A minibinder against ribosomal protein uL6

The starting design was a 90-residue minibinder that lay edge to edge with a strand of its target, large ribosomal subunit protein uL6 from Chlorobium phaeobacteroides. All structures and binding effects described here were computed, not measured.

Target sequence: MSRIGKMPIPLSNQAKIEITDTDLTVTGPKGKLHQALTPQVIITQEDGVVTVQRIDDSKKAKAMHGLYRVLISNMVEGVTNGFTRKLEIAGVGYRAELKNDFLALTLGYSHMIYFKAPDEITIQVPDQTTILVTGIDKALVGQVAAKIRSFRKPEPYRGKGIKYEGEVIRRKEGKAAGK

Starting binder sequence: PTLAEKRRRLVEHVLEIFARHGVRPVVRETPEEVVLALASGESVHAGADDAAYVFYAFNNDDPAALSPQQRHLARVFKEILEAFVEESRR

Predicted structure:
Amino acid sequence: MSRIGKMPIPLSNQAKIEITDTDLTVTGPKGKLHQALTPQVIITQEDGVVTVQRIDDSKKAKAMHGLYRVLISNMVEGVTNGFTRKLEIAGVGYRAELKNDFLALTLGYSHMIYFKAPDEITIQVPDQTTILVTGIDKALVGQVAAKIRSFRKPEPYRGKGIKYEGEVIRRKEGKAAGK
Amino acid sequence: PTLAEKRRRLVEHVLEIFARHGVRPVVRETPEEVVLALASGESVHAGADDAAYVFYAFNNDDPAALSPQQRHLARVFKEILEAFVEESRR
Repeated sequence: MSRIGKMPIPLSNQAKIEITDTDLTVTGPKGKLHQALTPQVIITQEDGVVTVQRIDDSKKAKAMHGLYRVLISNMVEGVTNGFTRKLEIAGVGYRAELKNDFLALTLGYSHMIYFKAPDEITIQVPDQTTILVTGIDKALVGQVAAKIRSFRKPEPYRGKGIKYEGEVIRRKEGKAAGK
Repeated sequence: PTLAEKRRRLVEHVLEIFARHGVRPVVRETPEEVVLALASGESVHAGADDAAYVFYAFNNDDPAALSPQQRHLARVFKEILEAFVEESRR
């Protein structure tokens, strides 16, 4: 109990885990993911359930125990269902489109931005104000979505820019900012 | 190939394209990306995470409206975007 995680990680019936001393591989219908193992945890599988044990009660082992539980859960979800982040563009004249293999962004700068995502990521532009970022690696999906948003973060006065779906934009009321 | 090797190949390919066209960028490197920047404001960014992008003024609607320098850079950046695709597939 103390070195074994409190909650086992259930596998979907579509996910398969292979564990060696140094590597973890999760395979599912959408693909395959790999993770290098730390010596701070021991990962076992029995009866469709994955258990993560820390080797001791050190601060490092506790941190790795929590991290690897989350990583494995995300790997199982990713190879089974995948992850998608949705971005929304606000602002007159701001737009996105797919050109050949690039995301082309018009965001009010003197230059356009042409972005090539990593091969593992699929970008879709269902309309000129919507960008979908899809992949099996949750961290990579998040990183790519964050990068695209960073090209023009929502500005506080009119909310123009690129935001996550459902993101609440804090608005400034005073005129002292931006002078 | 590793992500670092993919980035190195892309940066080398872009520098070769710039050199063939007589263009000399300023090179800056951070842990997150390599930036090849032109004094005219254009830049190429190669990320450690296998993402790459350019900041480039490209008027696709009317090539005749471009100055000779702008037309030159348009050809250069077209080659750079082609290199992005080529290196991503290797």

In the binder's fourth strand, Ala52, Val54 and Tyr56 formed backbone hydrogen bonds with target Lys116, Tyr114 and Met112, respectively. The binder's second helix covered target Phe102, and its Lys6 formed a salt bridge with target Asp119.

The first variant combined F55E and F84I. On the pairing strand, Phe55 had rested against target His111, Ile113 and Phe151, while Phe84 in the second helix met target Phe102. All told, the variant was predicted to bind far more strongly, and it became the current lead. Glu55 hydrogen-bonded to target His111, and Ile84 touched target Phe102 and Lys116. A polar partner may suit the histidine better than a phenyl ring, although neither mutation was tested alone.

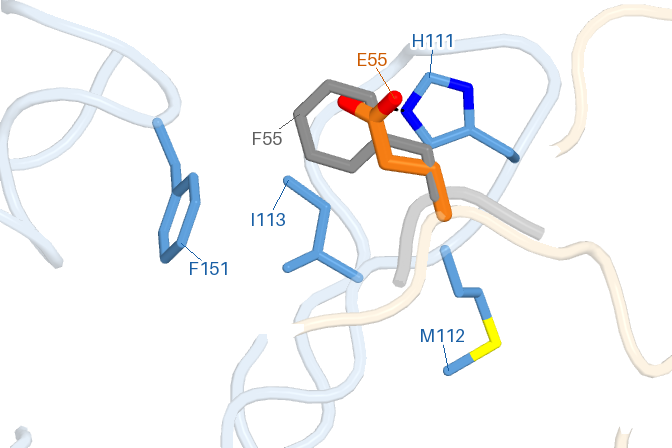
F55E beside target His111, Met112, Ile113 and Phe151, with the old side chain gray, the new one orange and target residues blue. In every panel, a dashed line is a polar contact in that particular model; some don't hold up in repeat predictions, and the text doesn't count them.

Next came P1M, D50G and A57P. Pro1 had no lasting target contact, Asp50 lay near target Asp119 and Glu120, and Ala57 grazed target Ser110, His111 and Met112. Predicted binding hardly changed, so the lead stood. Gly50 removed a close approach of like charges and Pro57 met target His111, but contacts lost elsewhere, with target Tyr114 and Asp101, may have offset any benefit.

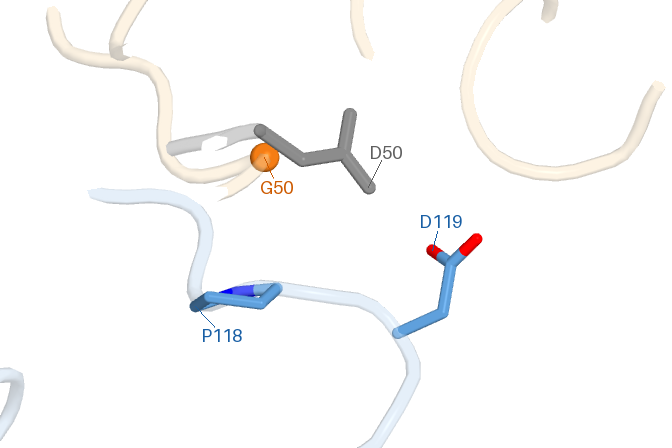
D50G beside target Pro118 and Asp119.

Another variant carried D49N, V54I and Q69E. Loop residue Asp49 had skimmed target Pro118, Val54 paired with target Tyr114, and Gln69 lay outside the interface. The model marked the set as probably neutral for affinity, and it was dropped. Asn49 hydrogen-bonded to target Gln143 and Ile54 added side-chain contact with target Tyr114, without evident benefit.

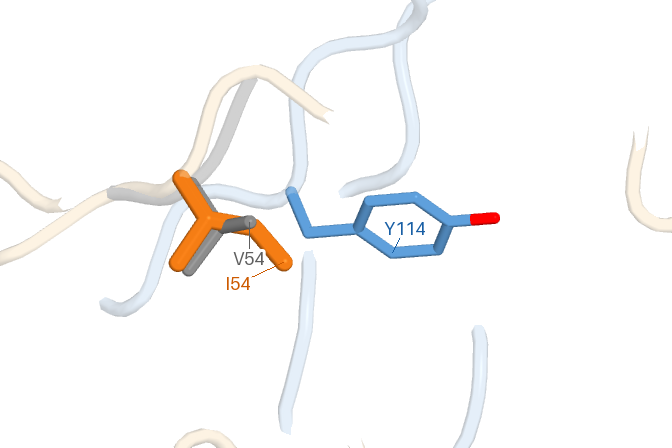
V54I beside target Tyr114.

D49N and D50G were then combined with D61E, at a loop position lacking steady target contact. The calculations suggested slightly better binding, making this the current lead. Asn49 lay against target Leu140 and hydrogen-bonded to target Gln143, while Glu61 remained unengaged. Shedding both aspartates near the target's acidic loop may have helped, though neither earlier variant that removed just one had gained.

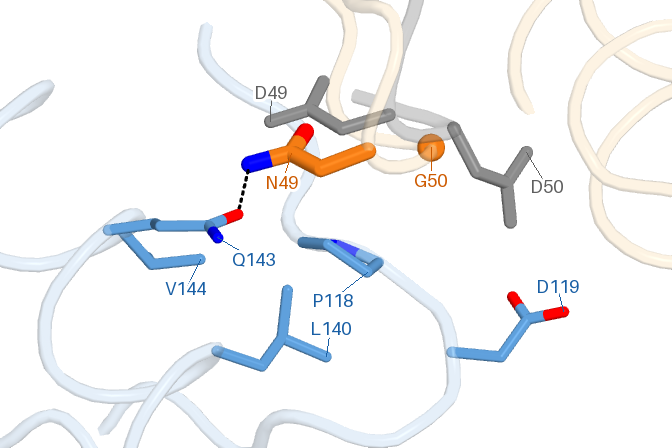
D50G and D49N among target Pro118, Asp119, Leu140, Gln143 and Val144.

A51F, Y53F and S88K followed. Ala51 had touched target Phe115 and Pro118, and helical Ser88 brushed target Lys116 and Asp119. Tyr53 sat among target Ile113, Phe115, Lys147 and Phe151, hydrogen-bonding to the lysine. Overall, the variant was expected to bind no differently and was set aside. Phe51 reached target Lys147, Lys88 leaned on target Lys116, and Phe53 kept the tyrosine's neighbors, suggesting that the hydroxyl was dispensable.

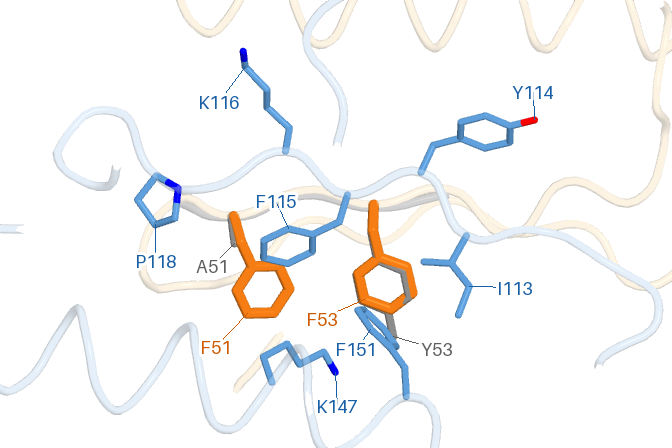
Y53F and A51F with target residues including Ile113, Phe115, Pro118, Lys147 and Phe151.

Y56L, A57P and N60P altered the end of the pairing strand and the following loop. Tyr56 had paired with target Met112, Ala57 touched target His111, and Asn60 grazed target Lys99 and Met112. The computed change in binding was a slight increase, and this became the current lead. Leu56 preserved the backbone bond and joined Pro60 against target Tyr114. Binder Glu61 now hydrogen-bonded to that tyrosine and formed a salt bridge with target Lys99. The prolines may have steadied the loop in a useful shape.

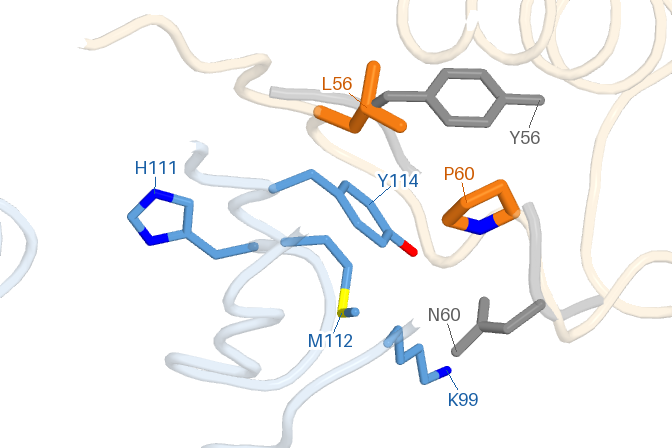
Y56L and N60P beside target Lys99, His111, Met112 and Tyr114.

P31A, G47L and Q70E changed loop, strand and helix positions that had no persistent target contact. The prediction pointed to little effect on affinity, and the lead was retained. Leu47 reached target Lys147 and binder Ser88 gained hydrogen bonds, but binder Lys6 lost its salt bridge, perhaps an even trade.

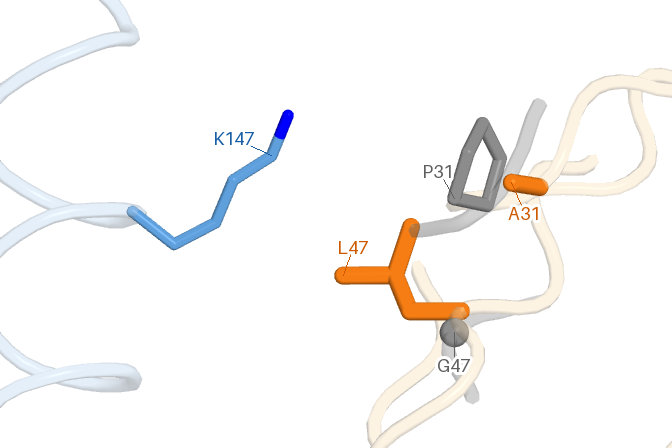
G47L and P31A, shown with target Lys147.

The next mutations were A51Q, P57L and I84V. Ala51 had adjoined target Phe115 and Pro118, Pro57 skimmed target Ser110, and Ile84 met target Phe102 and Lys116. Modelling suggested poorer binding, and the variant was discarded. Gln51 added contact with target Lys147, Leu57 met target His111, and Val84 kept the same partners. However, the hydrogen bonds from binder Asn49 and Glu61 disappeared, which may explain the decline without singling out a mutation.

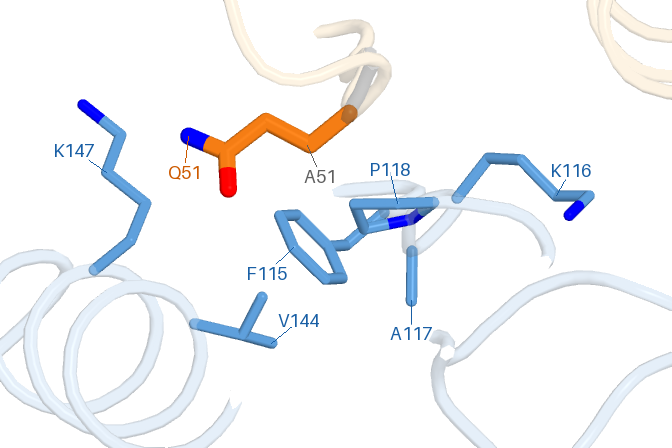
A51Q among target Phe115, Lys116, Ala117, Pro118, Val144 and Lys147.

A52T, Y53W and V54I enlarged consecutive strand residues. Ala52 and Val54 had supplied backbone bonds, flanking Tyr53 on the patch around target Phe115. On balance, predicted binding was no different, and the lead stayed. The backbone bonds survived, as might be expected of bonds that involve no side chain, and Trp53 touched the same residues as the tyrosine.

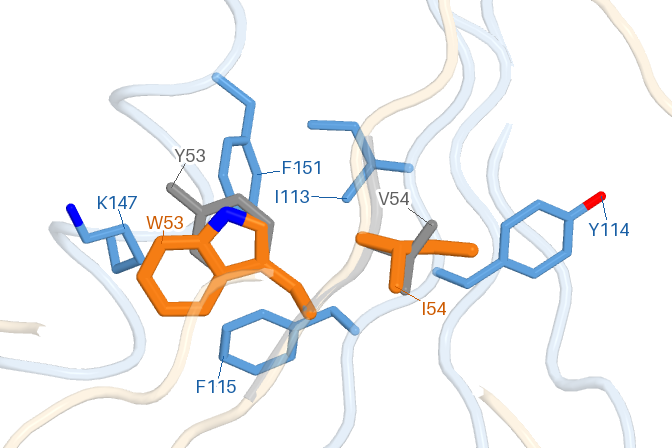
Y53W and V54I beside target Ile113, Tyr114, Phe115, Lys147 and Phe151.

P57S was paired with L81V. Pro57 had lightly touched target Ser110, while helical Leu81 spanned target Phe102 and Tyr114. No appreciable change in binding was computed, and neither mutation was kept. Ser57 remained peripheral, and the shorter Val81 retained only target Phe102, suggesting that reaching the tyrosine from here was not essential.

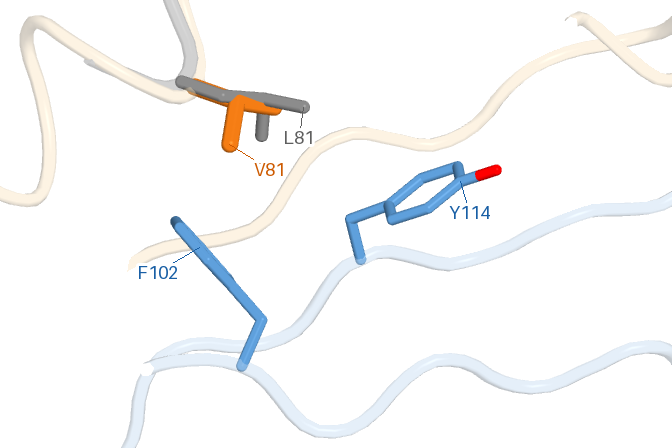
L81V beside target Phe102 and Tyr114.

L81M replaced the same leucine, alongside H13R and Q70E at helical positions outside the interface. This variant registered as probably neutral for predicted affinity, leaving the lead in place. Met81 touched both target rings, apparently an adequate hydrophobic substitute, while Arg13 and Glu70 found no steady partners.

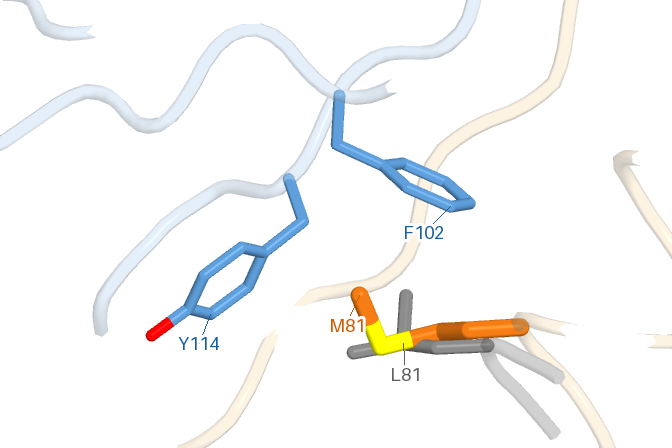
L81M beside target Phe102 and Tyr114.

A51S and E61F replaced the alanine beside target Phe115 and Pro118 and the glutamate linking target Lys99 and Tyr114. The calculations suggested unchanged binding, so the lead held. Ser51 kept the alanine's contacts, and Phe61 rested on target Lys99. Losing the glutamate's polar bonds may have been balanced by removing its charge from beside target Glu97.

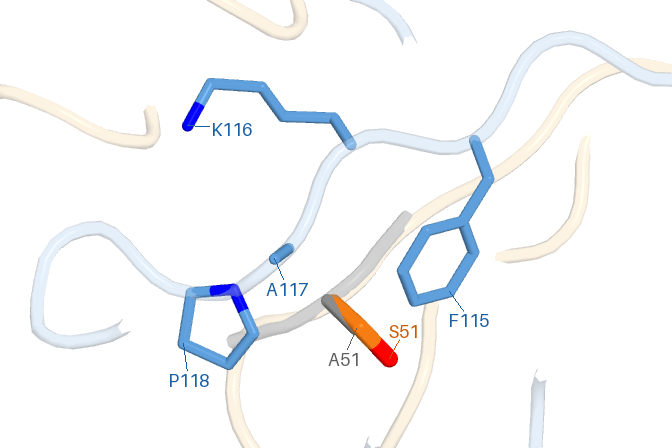
A51S beside target Phe115, Lys116, Ala117 and Pro118.

Y53L, V54M and E61D came next. Tyr53 had contacted target Ile113, Phe115, Lys147 and Phe151, while Val54 and Glu61 both bonded to target Tyr114. Taken together, the mutations were predicted to weaken binding and were not adopted. Met54 kept the backbone bond, but Leu53 lost target Ile113 and Lys147, and Asp61 scarcely reached its partners. Binder Pro60 and Leu81 also lost target Tyr114. Thinner coverage of both regions was a plausible cause.

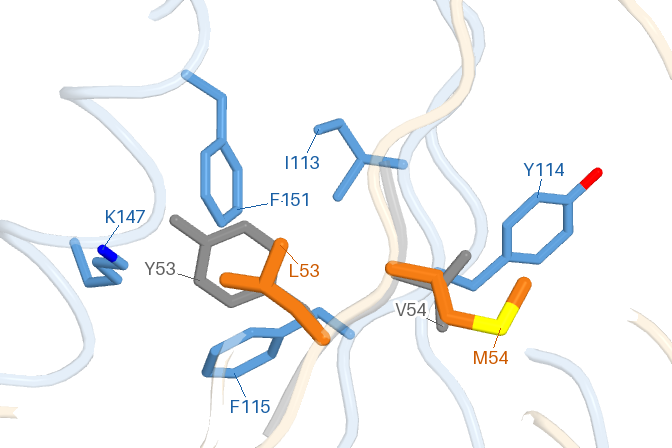
Y53L and V54M beside target Ile113, Tyr114, Phe115, Lys147 and Phe151.

Y53E, E61W and I84V replaced the same binder tyrosine and glutamate, plus the isoleucine against target Phe102 and Lys116. The predicted change in binding was negligible, and the lead remained. Glu53 kept the tyrosine's hydrophobic neighbors and formed a salt bridge with target Lys147, possibly compensating for the missing ring. Trp61 lay against target Lys99 and Tyr114, and Val84 retained the isoleucine's partners.

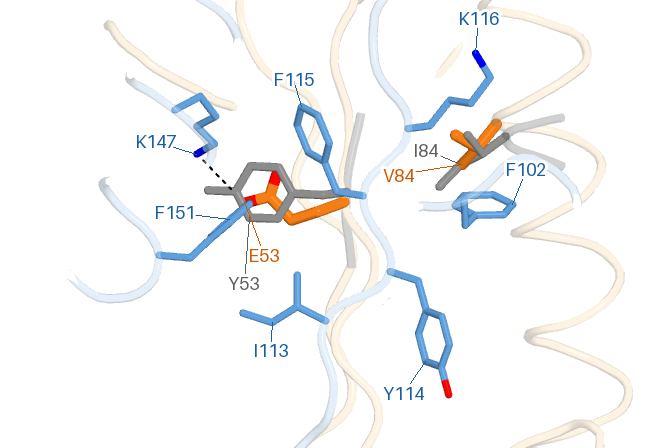
Y53E and I84V with target residues including Phe102, Ile113, Phe115, Lys116, Lys147 and Phe151.

The best design overall carried D49N, D50G, F55E, Y56L, A57P, N60P, D61E and F84I. Its interface was modelled with confidence, and it was predicted to bind far better than the start.

Final binder sequence: PTLAEKRRRLVEHVLEIFARHGVRPVVRETPEEVVLALASGESVHAGANGAAYVELPFNPEDPAALSPQQRHLARVFKEILEAIVEESRR

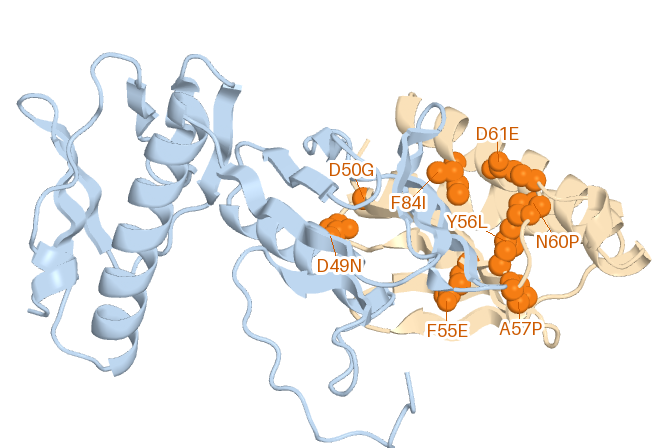
The final complex, with the target pale blue, the binder pale orange and side chains that differ from the start as orange spheres.

For this target, the predictions favored a binder strand paired through positions 52, 54 and 56, with hydrophobic helix residues at 81 and 84 covering target Phe102. The largest gain came jointly from Glu55, facing target His111, and Ile84. Smaller gains accompanied uncharged residues at 49 and 50 near the target's acidic loop, and Leu56 with a proline-containing loop around target Tyr114.

Binder position 53 accepted aromatic residues or glutamate, each reaching target Ile113, Phe115, Lys147 and Phe151. Position 61 accepted glutamate or an aromatic ring against target Lys99. The predictions disfavored the combination that placed leucine at 53, methionine at 54 and aspartate at 61, as well as Gln51 with Leu57 and Val84. Extra bulk along the strand and substitutions away from the interface offered no evident advantage.